A histidine on a loop, just past a tryptophan and a valine, was the most distinctive residue of the site on this target, a bacterial antitoxin SocA-like Panacea domain-containing protein.

Target sequence: MFAPGAQDASNLLADYLLAETRERGEVITPLKLQKLMFYADAWHLALHDVDITQEKFKAWVHGPVLISQYHRFKEYRWMPITKEVVRPEVEEALKLHLDEIIDIFGSESAVALERMTHKETPWLEARGDLPADEVCENYISKATTKQFYRDLAKDN

Starting minibinder, 67 residues: ETLSQVLERQYGPDAALKYIEKTLGITPDELRAIAPGSPEALAADRRRMAETAREGGDEELAEEIAA

Computed backbone of the complex, before any changes:
């Protein structure tokens, strides 16, 4: 069951990743959740031609950020998110995708995932020539994101 | 084709870790040094979250984190 507006889809994505990661015994902080959401959306777009959320990520200093979810979880600071959420029921294909994202990225630190985004075209393109530590409100292009990860998937 | 299948085709066994290590340009030991839950990772998250809160315009939150 998946038919949300942009922020509803972002809430569903966040809630699924949070609930499932915690069920597996992993702690998840606000910054780590942001990275998991980015990779979930980016790879879904690349492999399945549609984003999970139409909300765009901003190219903030410490990596891509969904603003709606920043506001939802910023109160937990740098600590594990303890908010009670119900894991949403989602279509089986989406469930399989999200579970793979957690399998691949879910045991990595937020700093490791941040460093990955800093080396990849989607975030770098949105930053342009800005110094690495300068505040940026630019959106990360979904088209660039789709193409970058599709190219990575097609590497020989 | 699933993400796991893509990565296994590209990187072989242990594809997820190899993808991460190659993207970062680091060794397995270097990746383990920044593993989640370490004191270093926790301190890094604190600083990054304070900076993120300032970026979001949440100055009071940023000061609370930094204190």
């Amino acid at each position: 069951m998946f038919a949300p507006g942009a922020q509803d889809a972002s809430n569903l994505l966040a809630d699924y990743l949070l609930a499932e990661t915690r069920e597996r015994g992993e702690v998840i902080t606000p910054l780590k959740l942001q990275k998991l959401m980015f990779y979930a959306d980016a790879w879904h777009l690349a492999l399945h031609d549609v984003d999970i959320t139409q909300e765009k990520f901003k190219a903030w200093v410490h990596g891509p950020v969904l603003i709606s979810q920043y506001h939802r979880f910023k109160e937990y600071r740098w600590m594990p998110i303890t908010k009670e959420v119900v894991r949403p029921e989602v279509e089986e294909a989406l469930k399989l995708h999200l579970d793979e994202i957690i399998d691949i990225f879910g045991s990595e630190s937020a700093v490791a995932l941040e460093r990955m985004t800093h080396k990849e075209t989607p975030w770098l393109e949105a930053r342009g020539d800005l110094p690495a530590d300068e505040v940026c409100e630019n959106y990360i292009s979904k088209a660039t994101t789709k193409q970058f990860y599709r190219d990575l998937a097609k590497d020989n | 084709e699933t993400l796991s299948q893509v990565l296994e085709r590209q990187y072989g066994p242990d594809a997820a870790l190899k993808y991460i290590e190659k993207t970062l340009g680091i060794t397995p030991d270097e990746l383990r040094a920044i593993a989640p839950g370490s004191p270093e990772a926790l301190a890094a998250d604190r600083r990054r979250m304070a900076e993120t809160a300032r970026e979001g315009g949440d100055e009071e939150l940023a000061e609370e984190i930094a204190a």

All structures and outcomes here were computed, and none was tested experimentally. The binder laid helices 1 and 2 over the target's Trp43, Ile104, Phe105 and Met116, while helices 4 and 5 reached from that histidine, His62, to the target's Trp78. Each candidate was made from the incumbent, the best design so far, and compared with it.

The first candidate, L31N/A35V/E51S, was computed to be unfavorable. In binder helix 3, Asn31 traded leucine's packing against target Glu108 for a hydrogen bond, and nearby Ile34 let go of target Ser109 and Ala112. Binder Ser51 still hydrogen-bonded to target His62 but no longer packed against it. Either loss of packing may have mattered.

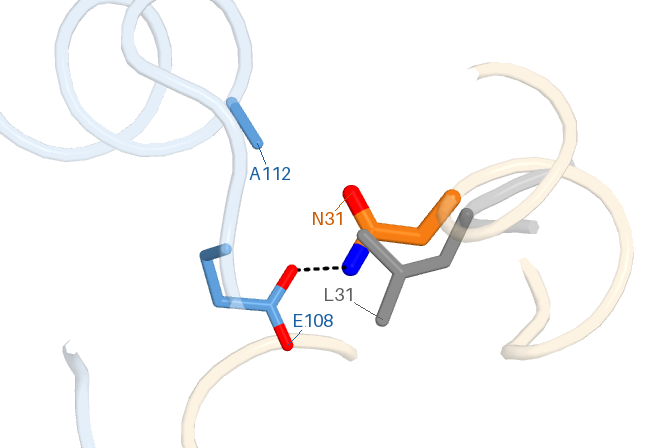
L31N is shown with the old side chain gray, the new one orange, and target Glu108 and Ala112 blue. Only one of the repeated predictions is pictured each time, with dashes for its possible hydrogen bonds; a bond that most other predictions lack is treated as absent in the text.

For L7E/Y19F/R48L, the predicted effect was strongly negative. Binder Phe19, in helix 2, exchanged target Met116 and Leu152 for Trp43 and Ile104, and Leu48 in helix 4 gave up the salt bridge to target Glu114. Binder Glu7 also put a charge against the target's nonpolar Ile104, probably a poor match.

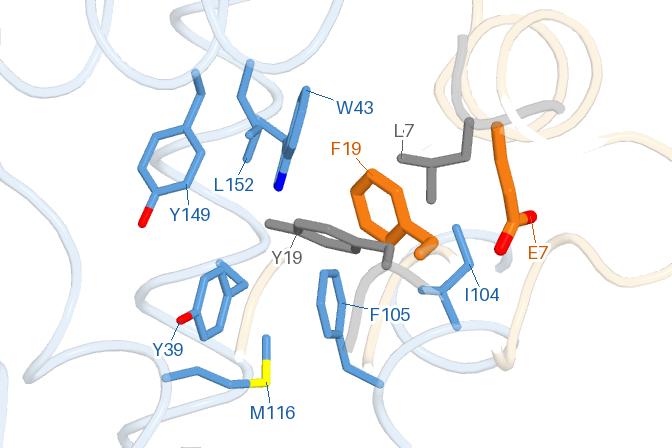
Y19F and L7E are shown with target Trp43, Ile104, Phe105, Met116 and Leu152.

A16V/R46A/E51F was predicted to be highly deleterious. Binder Val16 and Ala46 kept their respective target partners, Ile104 and Trp78. In helix 4, Phe51 spread over target Val61, His62 and Val135 but lost the hydrogen bond to the histidine. The added nonpolar contact evidently did not offset the combined changes.

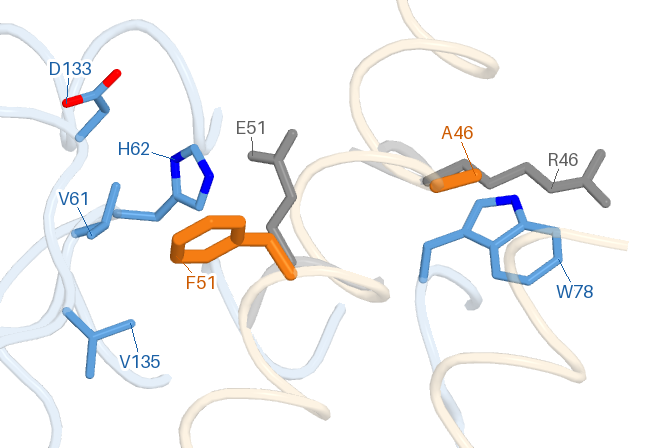
E51F and R46A appear with target Val61, His62, Trp78 and Val135.

With A16P/Y19P/E55Q, the computed result was very unfavorable. Both prolines fell in binder helix 2, which they would be expected to distort, and position 19 lost its hold on target Phe105, Met116 and Leu152. Binder Gln55 kept the hydrogen bond to the backbone of target Val61, making the prolines the likelier cause.

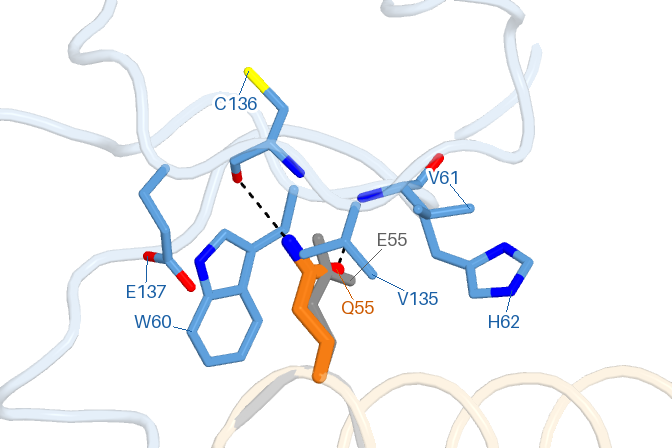
E55Q is drawn with target Trp60, Val61, Val135 and Cys136.

V6T/P36G/E51Y had a negative predicted effect. The binder's loop residue Pro36 had rested against target Ser107, Glu108 and Ser109, which the more flexible glycine only grazed. Binder Tyr51 lay against target His62 without glutamate's hydrogen bond, while Thr6 in helix 1 preserved the contact with target Ala153.

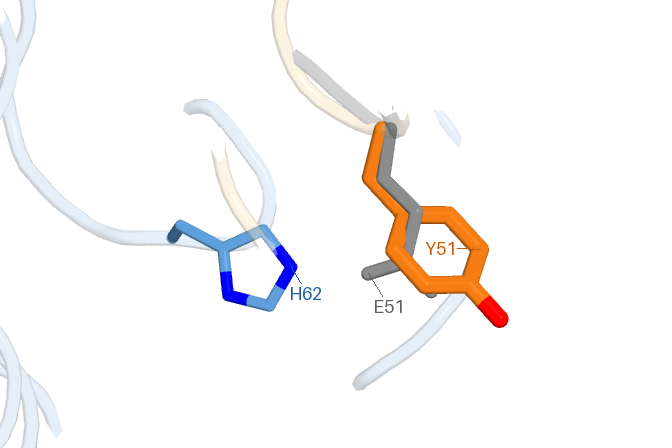
E51Y is shown beside target His62.

R48L/L61F was predicted to be deleterious. Binder Leu48 still met target His62, Val111 and Glu114, but offered the glutamate no polar partner, a plausible cost. In helix 5, Phe61 stayed against target Lys74 and Arg77, although binder Asp58 stopped packing against that lysine.

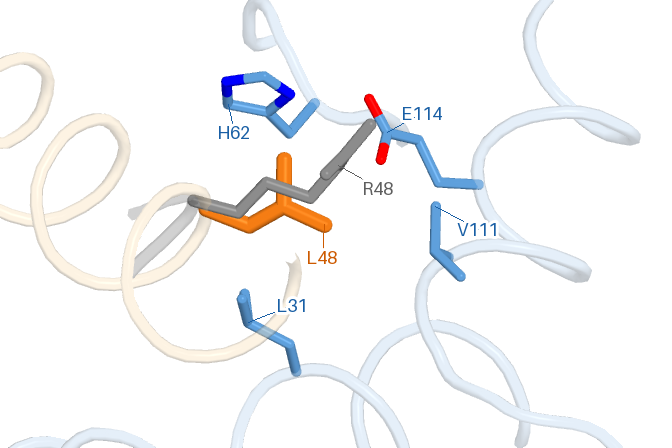
R48L appears with target His62, Val111 and Glu114.

The candidate L3I/I20F/E55M was computed to be unfavorable. Binder Ile3 left target Leu47 and reached Ile101, and binder Phe20 added contact with target Ile104 and Phe105. In helix 4, however, Met55 lost both target Trp60 and the hydrogen bond to the Val61 backbone, which may have outweighed the new packing.

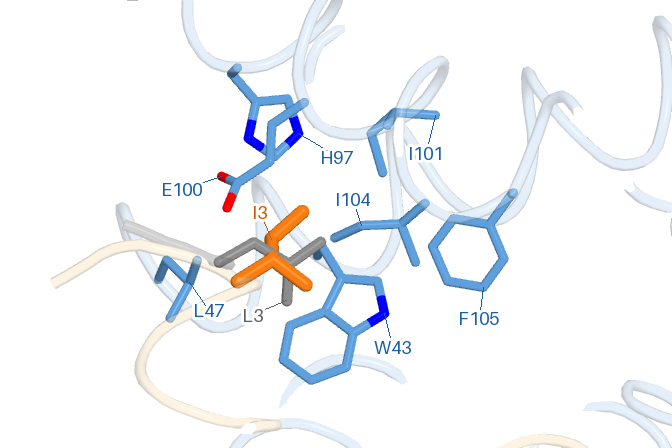
L3I is drawn with target Trp43, Leu47, Glu100, Ile101 and Ile104.

Q10L/E59L was predicted to be beneficial and became the incumbent. In binder helix 1, Gln10 had hydrogen-bonded to the backbone of target Ala153 and Asp155, whereas leucine simply nestled against them. Binder Tyr19 also gained a hydrogen bond to target Trp43. Nonpolar packing may suit this edge of the site, although binder Leu59, with no lasting target contact, could have helped within helix 5.

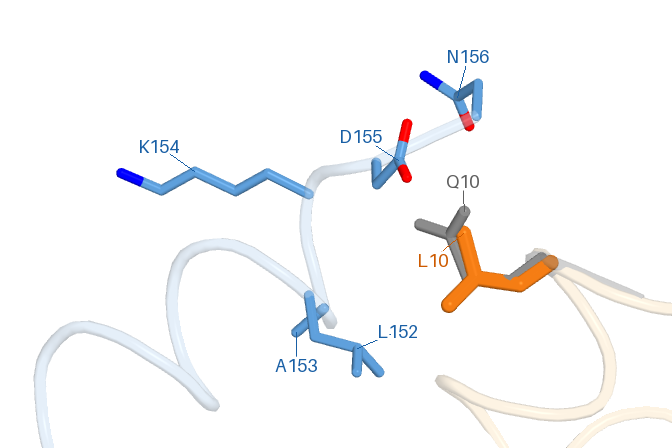
Q10L is shown with target Leu152, Ala153 and Asp155.

On that new background, the predicted effect of E1I/E51Q was negative. Binder position 1 hardly met the target before or after. Binder Gln51 sat against target Val61 and His62 but lost the hydrogen bond to the latter. Since glutamine nearly matches glutamate in shape, this suggested that the histidine preferred a carboxylate.

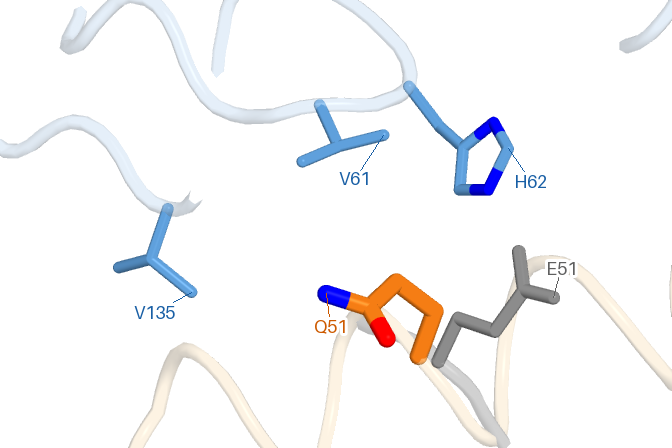
E51Q appears with target Val61, His62 and Val135.

Y19K/A41P was computed to be strongly unfavorable. Binder Lys19 only brushed target Leu152, abandoning tyrosine's contacts with Trp43, Phe105 and Met116, and binder Thr2 and Leu3 lost their hydrogen bonds to target Glu100. Both a vacated hydrophobic patch and a proline in helix 4 could have contributed.

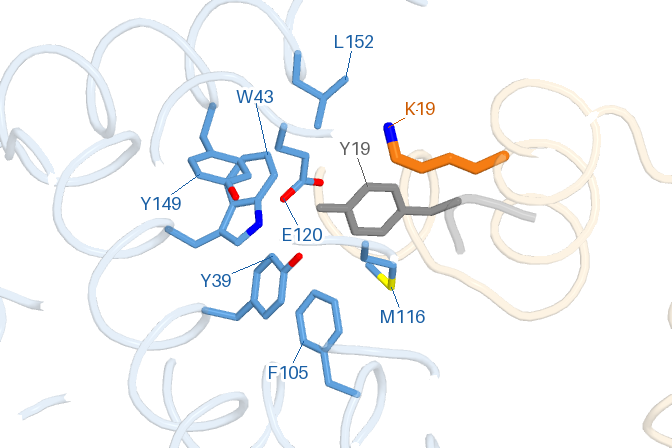
Y19K is drawn with target Trp43, Phe105, Met116 and Leu152.

For S4W/R9M/A16R, the prediction was highly deleterious. Binder Trp4 added packing around target Ile104, and binder Arg16 gained hydrogen bonds and a salt bridge to target Glu108. In helix 1, Met9 lost arginine's hydrogen bond to the backbone of target Ala153. That loss aside, the contacts did little to explain so large a drop.

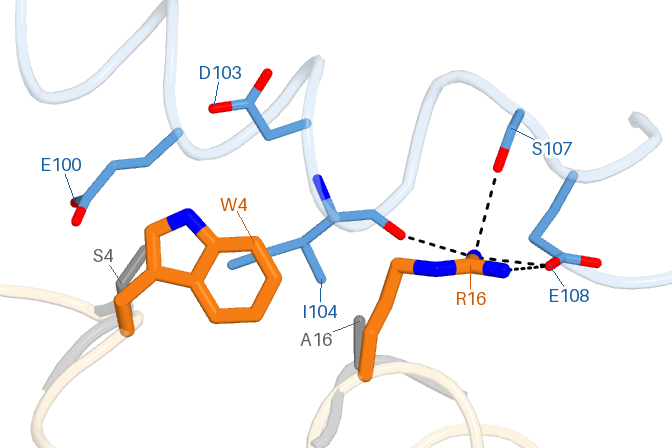
S4W and A16R are shown with target Glu100, Asp103, Ile104, Ser107 and Glu108.

L17R/R46K/R48N was computed to be favorable, and these mutations were carried forward. Binder Asn48 replaced the salt bridge to target Glu114 with a hydrogen bond and removed a positive charge from beside target Arg115. Along helix 4, Glu40 now paired with that arginine, Ala44 met target Val111 and Asp45 hydrogen-bonded to target Thr29, though binder Tyr19 lost its bond to target Trp43. Relief of repulsion was plausible but not isolated, even if binder Lys46 and Arg17 merely kept their predecessors' neighbors.

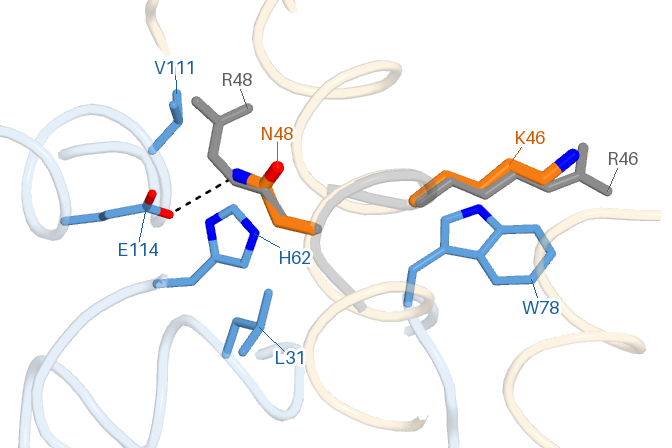
R48N and R46K appear with target His62, Trp78, Val111 and Glu114.

Against this incumbent, E55R/L61F had a large negative predicted effect. The charge reversal at binder position 55 gave up target Trp60 and moved the backbone hydrogen bond from target Val61 to Asp133. Binder Phe61 shifted from target Arg77 to Glu75. A poorer fit to the Trp60 loop was one likely contributor.

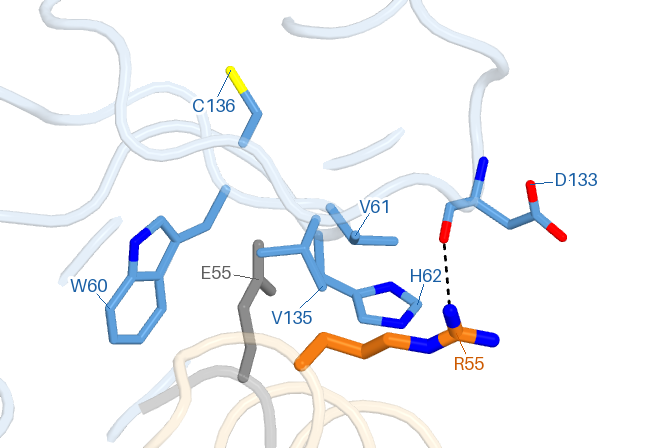
E55R is drawn with target Trp60, Val61, Asp133 and Val135.

V6F/R9H/A16W was predicted to be severely deleterious. Binder Phe6 and Trp16 reached target Trp43 and Glu108, respectively, but helix 1 lost the hydrogen bond from position 9 to target Ala153, and binder Thr2 and Leu3 lost theirs to target Glu100. The bulkier rings may have pushed that helix out of place.

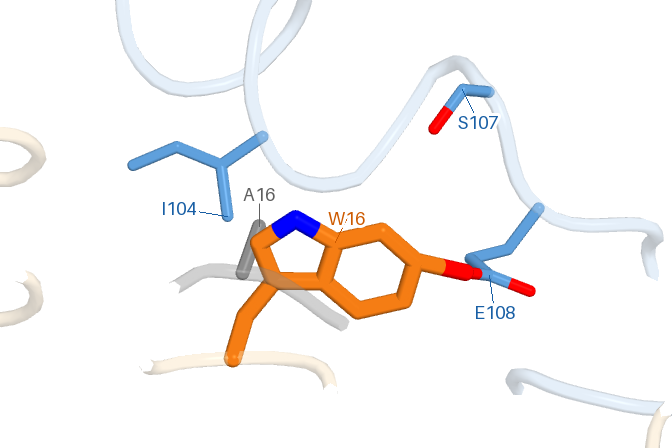
A16W is shown with target Ile104, Ser107 and Glu108.

L3A/L24A/D45E came out about neutral in the prediction, so the incumbent stayed. Binder Ala3 no longer reached target Leu47 or Ile104, and binder Ala24 lost target Met116. Perhaps in compensation, binder Val6 and Leu7 closed onto target Trp43, while Glu45 in helix 4 kept the bond to target Thr29 and added contact with Trp78.

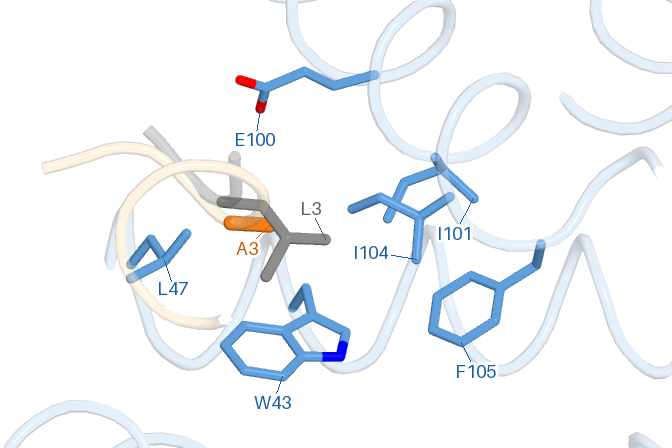
L3A appears with target Trp43, Leu47, Glu100 and Ile104.

The computed effect of Y19F/L31I was unfavorable. Without the hydroxyl, binder Phe19 kept target Phe105 but again lost Met116 and Leu152, and binder Glu40 lost its salt bridge to target Arg115. Binder position 31 had been marginal at the interface, so the tyrosine seemed the greater loss, though Ile31 could have altered the fold.

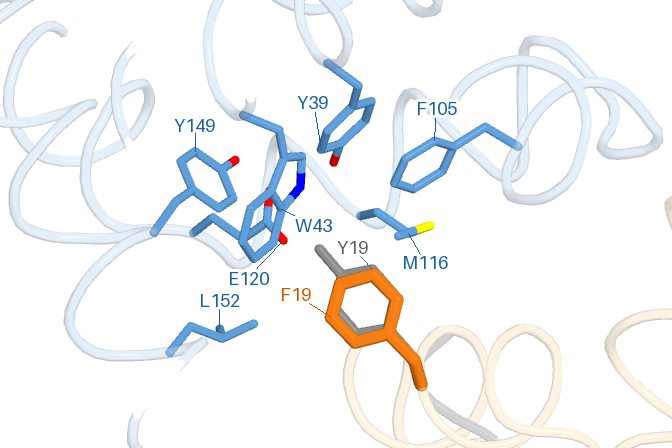
Y19F is drawn with target Trp43, Phe105, Met116 and Leu152.

The best design overall carried Q10L/L17R/R46K/R48N/E59L. It was computed to be far more favorable than the start, with a confidently predicted interface.

Final sequence: ETLSQVLERLYGPDAARKYIEKTLGITPDELRAIAPGSPEALAADKRNMAETAREGGDLELAEEIAA

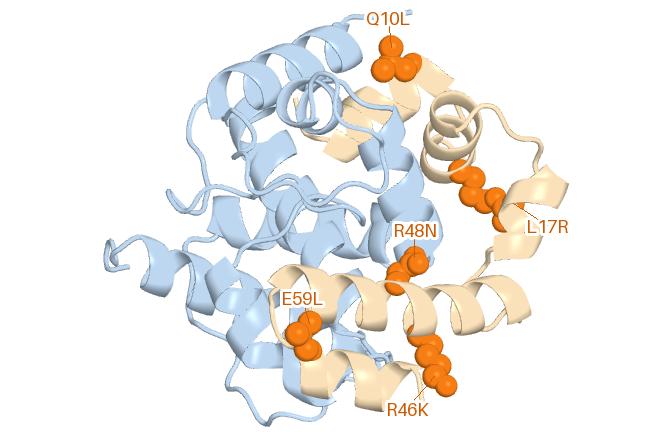
The final complex is shown with the target pale blue, the binder pale orange and the side chains that differ from the start as orange spheres.

Because mutations always came in groups, the preferences at single positions remained inferences. Over the target's hydrophobic patch, the predictions favored a binder with tyrosine at 19 against Phe105, Met116 and Leu152, and a small alanine at 16 against Ile104. In helix 1 they favored leucine at 10 and arginine at 9 for the backbone of target Ala153, with the binder's amino terminus hydrogen-bonded to target Glu100. Smaller side chains at binder positions 3 and 24 were tolerated alongside D45E.

Along helix 4, the predictions favored specific polar partners: glutamate at 51 for target His62, glutamate at 55 for target Trp60 and the Val61 backbone, and a neutral asparagine at 48 that could bond to target Glu114 without repelling Arg115. They disfavored candidates with new prolines in helices, leucine at 48, or extra bulk gained at the expense of these hydrogen bonds.